# Side-chain replacements in a minibinder against Cas2

A protein surface that mixes charged side chains, hydrophobic groups and exposed backbone poses a chemical problem: a binder must cover the nonpolar parts while compensating the polar ones for the water they lose. Here that surface belongs to the CRISPR-associated endoribonuclease Cas2 from Mycoplasmopsis, and the binder is an 87-residue helical miniprotein. All structures and changes in binding are computed, not measured.

Target sequence: MIIKSRQMRIILMYDIYNDETYKDSSNKFRNHLISLGYYMLQYSVYTKCIGSHTMYKYEINKVKKRLPYKANIRVFLITEDQYKKMDLLSGKKSNNELISEKEKYIEL

Starting binder: MSERKRVLKNLLYLEYGLAAERGEAEPPPSEVFEEVAEEYDEEEAMEFAEEAVERLEQMAREGLVDTPRAQRAFRRLKRRAERLRRQ

In silico complex, binder last:
Amino acid sequence: MIIKSRQMRIILMYDIYNDETYKDSSNKFRNHLISLGYYMLQYSVYTKCIGSHTMYKYEINKVKKRLPYKANIRVFLITEDQYKKMDLLSGKKSNNELISEKEKYIEL
Amino acid sequence: MSERKRVLKNLLYLEYGLAAERGEAEPPPSEVFEEVAEEYDEEEAMEFAEEAVERLEQMAREGLVDTPRAQRAFRRLKRRAERLRRQ
Repeated sequence: MIIKSRQMRIILMYDIYNDETYKDSSNKFRNHLISLGYYMLQYSVYTKCIGSHTMYKYEINKVKKRLPYKANIRVFLITEDQYKKMDLLSGKKSNNELISEKEKYIEL
Repeated sequence: MSERKRVLKNLLYLEYGLAAERGEAEPPPSEVFEEVAEEYDEEEAMEFAEEAVERLEQMAREGLVDTPRAQRAFRRLKRRAERLRRQ
């Protein structure tokens, strides 16, 4: 009997083969991931929190609907708790201001 | 851009902006969200908008939609999405 649901974190990373369609393929795949609720963690690495590990295959199927022409794409799960413990060994965390303060882009 | 696509664009912008503020995302240029919304047909845009609402609702339950301005924006966008589904 399973009486709990643990939040999981998808880590997706890719390397799109560089050919004459590279820029278009890269932009389309990025746009697809954004539409599915993925966030760019760093270049070519995207992440999404999901409510349980049972949602994983559904999320992967959605990603597969618009794959780039030629790419190595790797994806796996960790727990949200493990993700929150990720170390930033170099570089810096994003310091962006609230996007909501840029009111002209939130229209009704 | 149609109303469905505009709602999708704004939901994604709000969701991503809140994550970026927390340091969980590297935000793309704001124009990217228009590109995202324009790549889909009307039914796809509506479906993605509904999924974005679900994600923002979960964020709200976790206390991550935490300014009055973000809360008002989300409430308005959610109501608009619900109305557009019924058209």

Each candidate is made from, and compared with, the best design so far, called the working design.

## A25V and E26D

In a binder loop, A25 rests against target Y39, while E26 touches target M40 and shares a backbone hydrogen bond with it. If we introduce A25V and E26D, we see looser predicted binding, and the starting design stays. No reliable pose emerges to explain the loss, and neither replacement can be blamed alone.

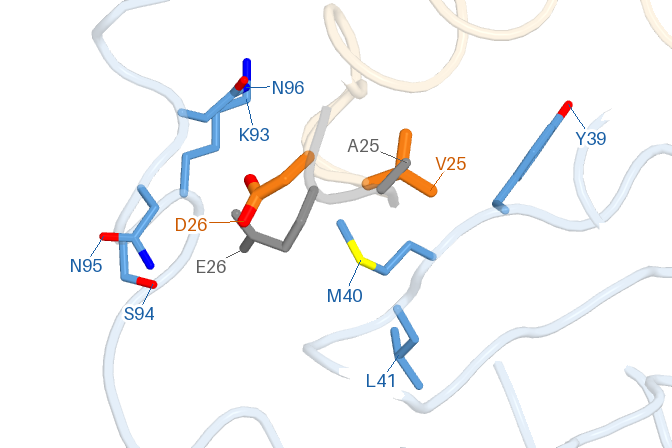
A25V and E26D near target Y39 and M40, with old side chains gray, new ones orange and target residues blue. In every panel, a dashed line is a polar contact in that particular model; only those that persist from model to model count as bonds in the text.

## S30E and Y40V

Binder S30, in helix 2, touches target Y105; loop residue Y40 hydrogen-bonds to target S35 and lies against R66. With S30E and Y40V, predicted binding goes up, and both enter the working design. E30 forms a salt bridge with target K102, while V40 only grazes R66. The new charge pair may outweigh the lost tyrosine contacts, though the two effects are not separated.

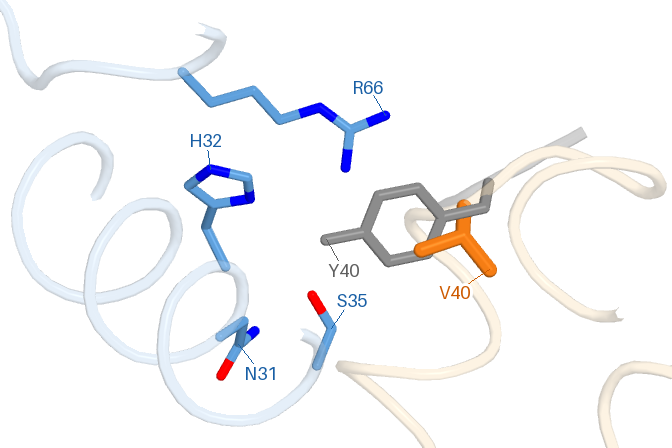
Y40V beside target S35 and R66.

## E51Q

Binder E51, in helix 3, forms a salt bridge with target K62. E51Q is predicted to impair binding severely and is set aside. The glutamine hardly reaches K62, the pose shifts, and binder Y16 loses its hydrogen bond to target M40. Since the two side chains are similar in size, the charge probably anchors this helix.

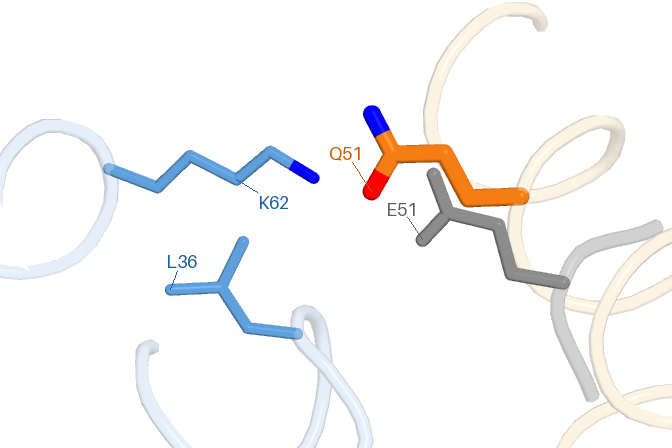
E51Q beside target L36 and K62.

## L14Y

Binder L14, in helix 1, contacts target I99. Relative to the working design, L14Y makes a far poorer predicted binder and is dropped. The complex cannot be placed with confidence, so crowding by the larger ring is only a conjecture.

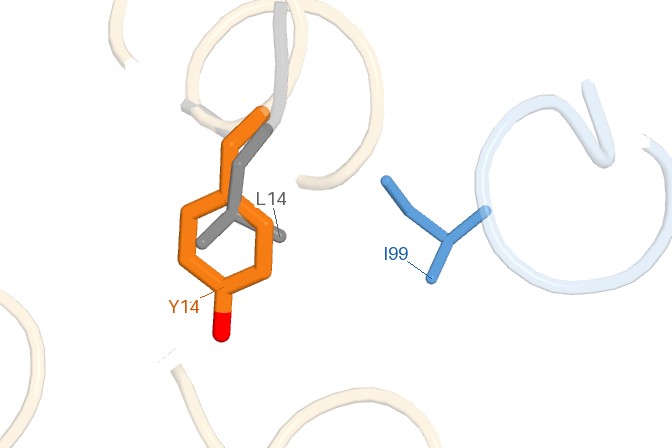
L14Y laid onto the earlier design's pose, near target I99.

## F48K

Binder F48, in helix 3, lies against target S35 and L36. On introducing F48K, we see tighter predicted binding, and the lysine is kept. It hydrogen-bonds to S35, although it also approaches the like charge of target R66. A polar partner for the serine hydroxyl appears to be worth that repulsion.

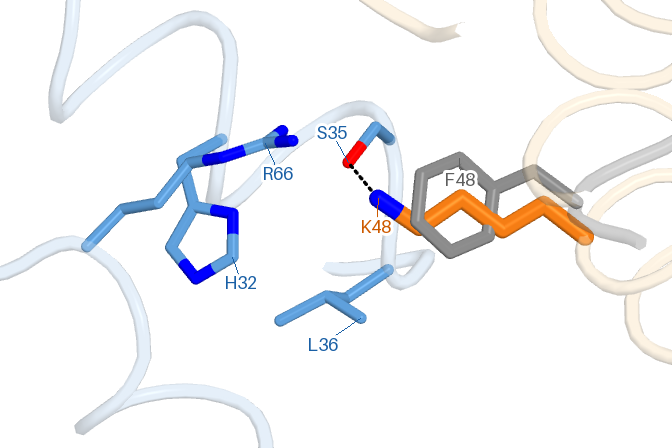
F48K among target S35, L36 and R66.

## Y16F

Binder Y16, in helix 1, touches target I34 and Y39 and hydrogen-bonds to the backbone of M40. If we make Y16F, modelled binding goes down, so tyrosine stays. Phenylalanine retains the packing and adds target G37 and Y38, which suggests that the missing hydroxyl accounts for the loss.

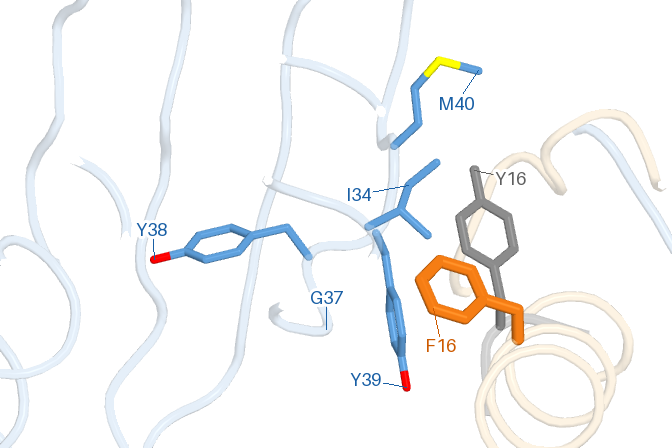
Y16F beside target I34, Y39 and M40.

## L14M and V32E

Binder L14 now only brushes target I106, and V32, in helix 2, rests on target R30. Together, L14M and V32E are expected to impair binding greatly, and neither is kept. M14 has no stable target contact, E32 scarcely meets R30, and binder E35 loses its salt bridge to that arginine. The added carboxylate may disturb the existing pair, but the methionine could also contribute.

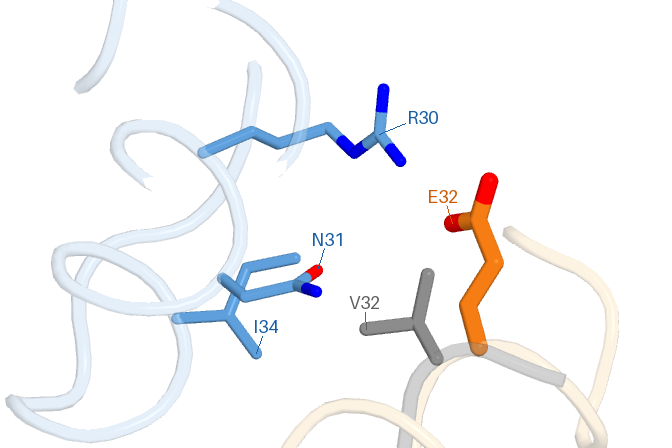
V32E near target R30, N31 and I34.

## K48L

Binder K48 contacts target S35 and hydrogen-bonds to it. Compared with the working design, K48L gives a much poorer predicted binder, so lysine remains. Leucine finds no lasting contact, the pose shifts, and both hydrogen bonds to the target M40 backbone disappear. The polar contact at position 48 may help keep distant parts of the interface aligned.

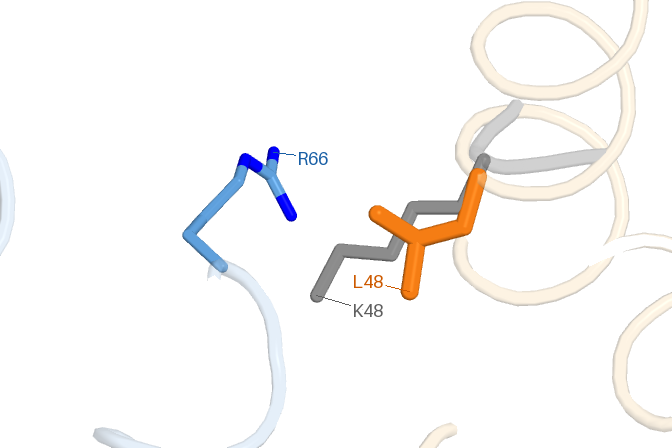
K48L near target R66, with the old binder laid onto the new pose.

## E26P

Binder E26 pairs its backbone with that of target M40. If we introduce E26P, the prediction is looser binding, and glutamate stays. Proline still touches M40, but the hydrogen bond is gone. Proline lacks an amide hydrogen and restricts backbone geometry, either of which could prevent the pairing.

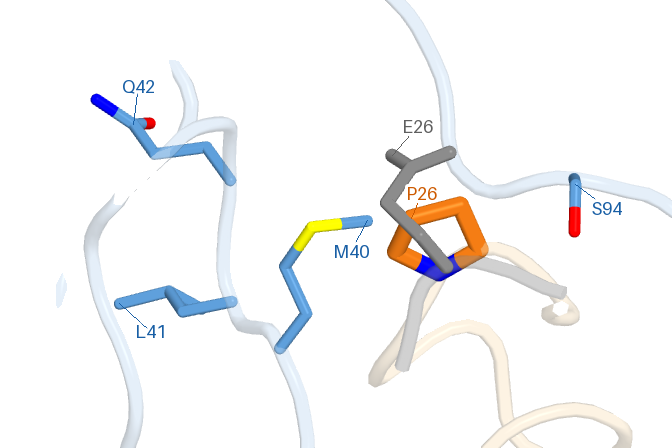
E26P beside target M40, L41 and Q42.

## P28L

Binder P28, in the same loop, makes only glancing contact with target N96. When we make P28L, computed binding goes up, and leucine joins the working design. It settles against target I34 and M40, probably burying hydrophobic surface that the compact proline cannot reach.

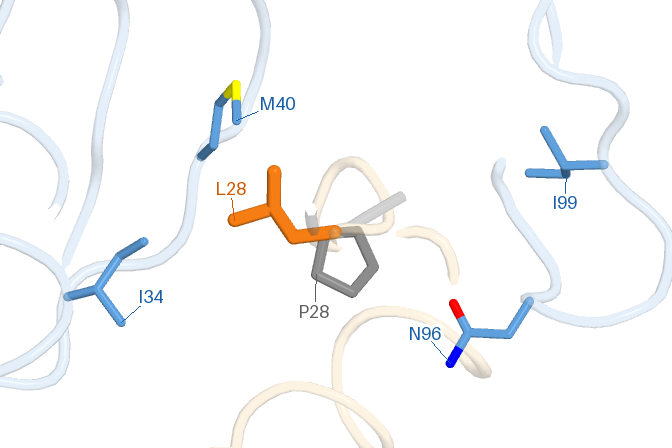
P28L among target I34, M40 and N96.

## E15Q

Binder E15, in helix 1, leans on target Y39. E15Q makes essentially no difference to predicted binding and is not adopted. Glutamine keeps the same contact, which therefore seems not to depend on charge.

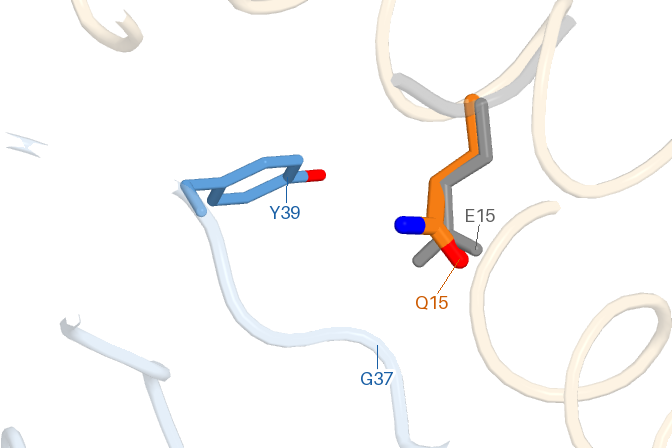
E15Q beside target G37 and Y39.

## V32W and K48Y

Binder V32 touches target R30, and binder K48 hydrogen-bonds to target S35. Against the working design, V32W with K48Y yields a poorer predicted binder, and the pair is discarded. In a shifted pose, W32 contacts target R30 and M40, while Y48 covers S35 and L36 without the hydrogen bond. That lost bond or the added bulk of either ring could be responsible.

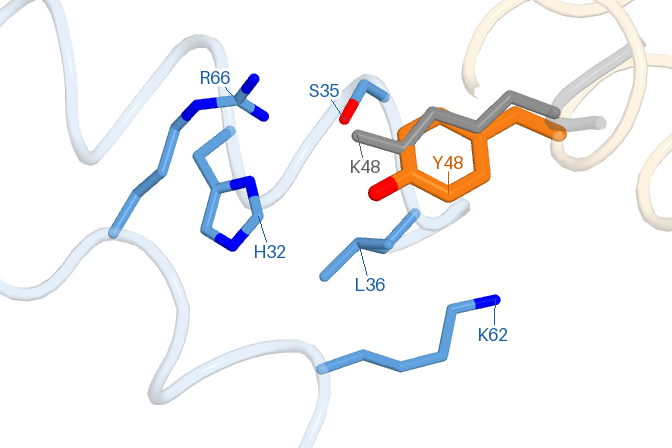
K48Y among target S35, L36 and R66.

## E26I

Binder E26 meets target M40 through both packing and a backbone hydrogen bond. Introducing E26I, we see steady predicted binding, and the working design is unchanged. Isoleucine preserves the bond and also touches target L41 and Q42. Set beside the proline result, this suggests that the backbone matters more here than the side chain.

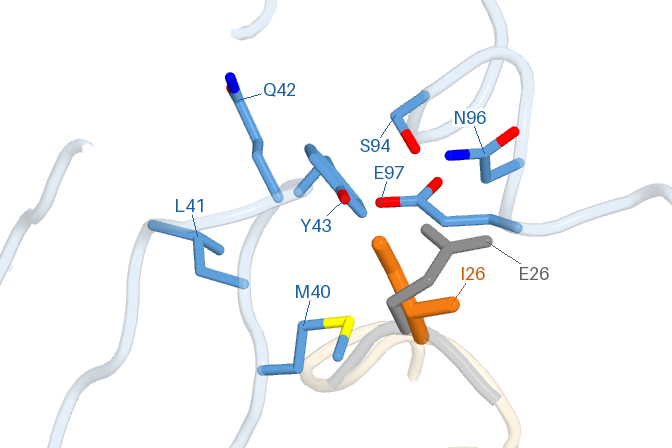
E26I beside target M40, L41 and Q42.

## E21R

Binder E21, in helix 1, just reaches target N96. If we make E21R, modelled binding stays put, so glutamate is retained. Arginine lies against target K102; this position may be too peripheral for a charge reversal to matter.

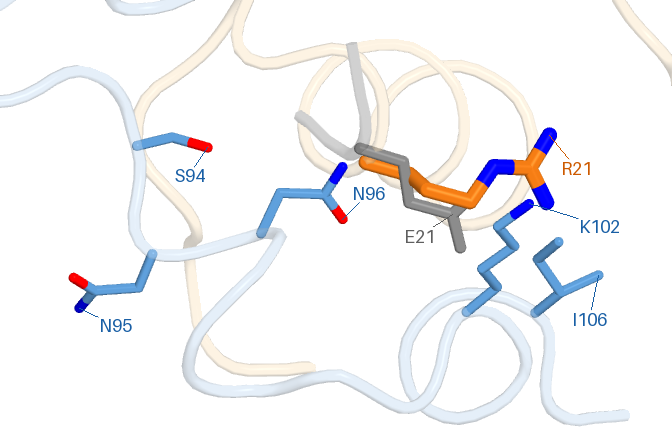
E21R near target N96 and K102.

## L12H

Binder L12, in helix 1, lightly touches target I34 and S35. L12H is predicted to impair binding and is left out. Histidine packs against S35, so the contacts do not explain the loss; partly burying a polar ring is one possible cost.

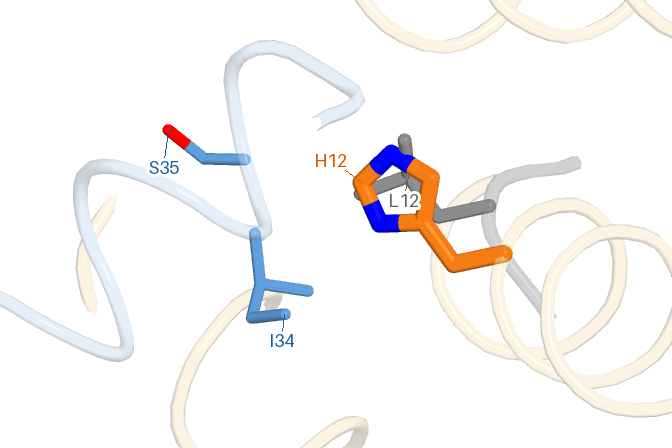
L12H beside target I34 and S35.

## E39Y

Binder E39, in helix 2, forms a salt bridge with target K28 and hydrogen-bonds to N31 and, through its own backbone, to R66. Relative to the working design, E39Y makes a poorer predicted binder and is rejected. Tyrosine merely skims N31, and binder E35 and K48 lose their hydrogen bonds to target N31 and S35. The carboxylate probably supports a wider polar network.

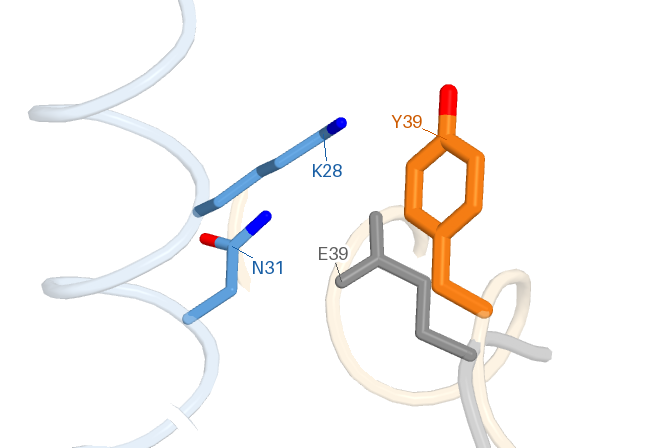
E39Y beside target K28 and N31.

## E26Q and L28F

In the binder loop, E26 pairs with the target M40 backbone, and L28 covers target I34 and M40. If we introduce E26Q and L28F, predicted binding holds about steady, and neither is carried forward. The pose shifts, Q26 keeps the pairing and adds a hydrogen bond to the target L41 backbone, and F28 extends the packing to target R30. These extra contacts bring no evident gain, although opposing effects could cancel.

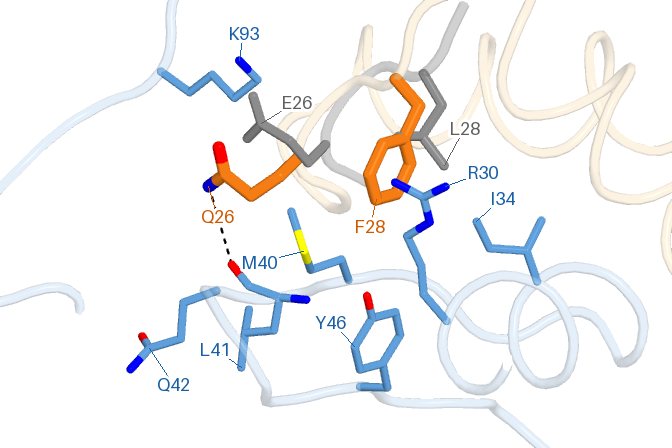
E26Q and L28F among target R30, I34, M40 and L41.

## The resulting design and the target's preferences

The best design overall carries P28L, S30E, Y40V and F48K. It has a confidently modelled interface and is predicted to bind far better than the start.

Final binder: MSERKRVLKNLLYLEYGLAAERGEAEPLPEEVFEEVAEEVDEEEAMEKAEEAVERLEQMAREGLVDTPRAQRAFRRLKRRAERLRRQ

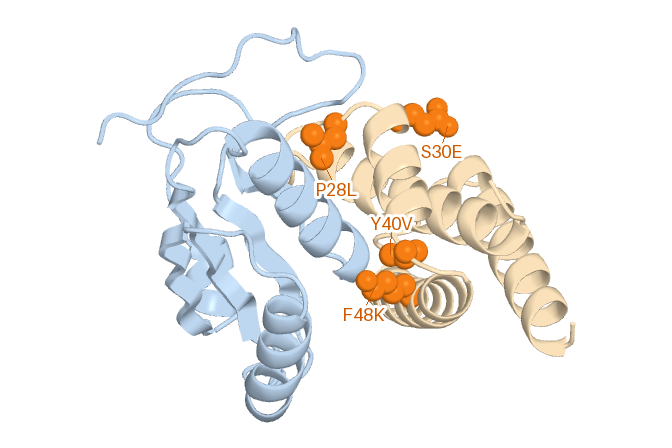
The whole final complex, with the target pale blue, the binder pale orange and side chains that differ from the start as orange spheres.

The predictions favor hydrophobic cover for target I34, Y39 and M40, including leucine at binder position 28, together with hydrogen bonds to the M40 backbone. Those bonds call for tyrosine at binder position 16 and a residue capable of backbone pairing at 26.

Around this patch, they favor acidic binder residues facing basic target ones: E51 with K62, E39 with K28 and, less directly tested, E35 with R30 and E44 with R66. At binder position 48, a lysine that hydrogen-bonds to target S35 is preferred to phenylalanine or leucine. Binder E30 and V40 are supported only as a pair, and neither is a main contact in the final complex.

Binder positions 15 and 21 tolerate the replacements tried. The predictions argue against proline at 26, histidine at 12, tyrosine at 14, removing the hydroxyl at 16, and giving up the carboxylates at 39 and 51.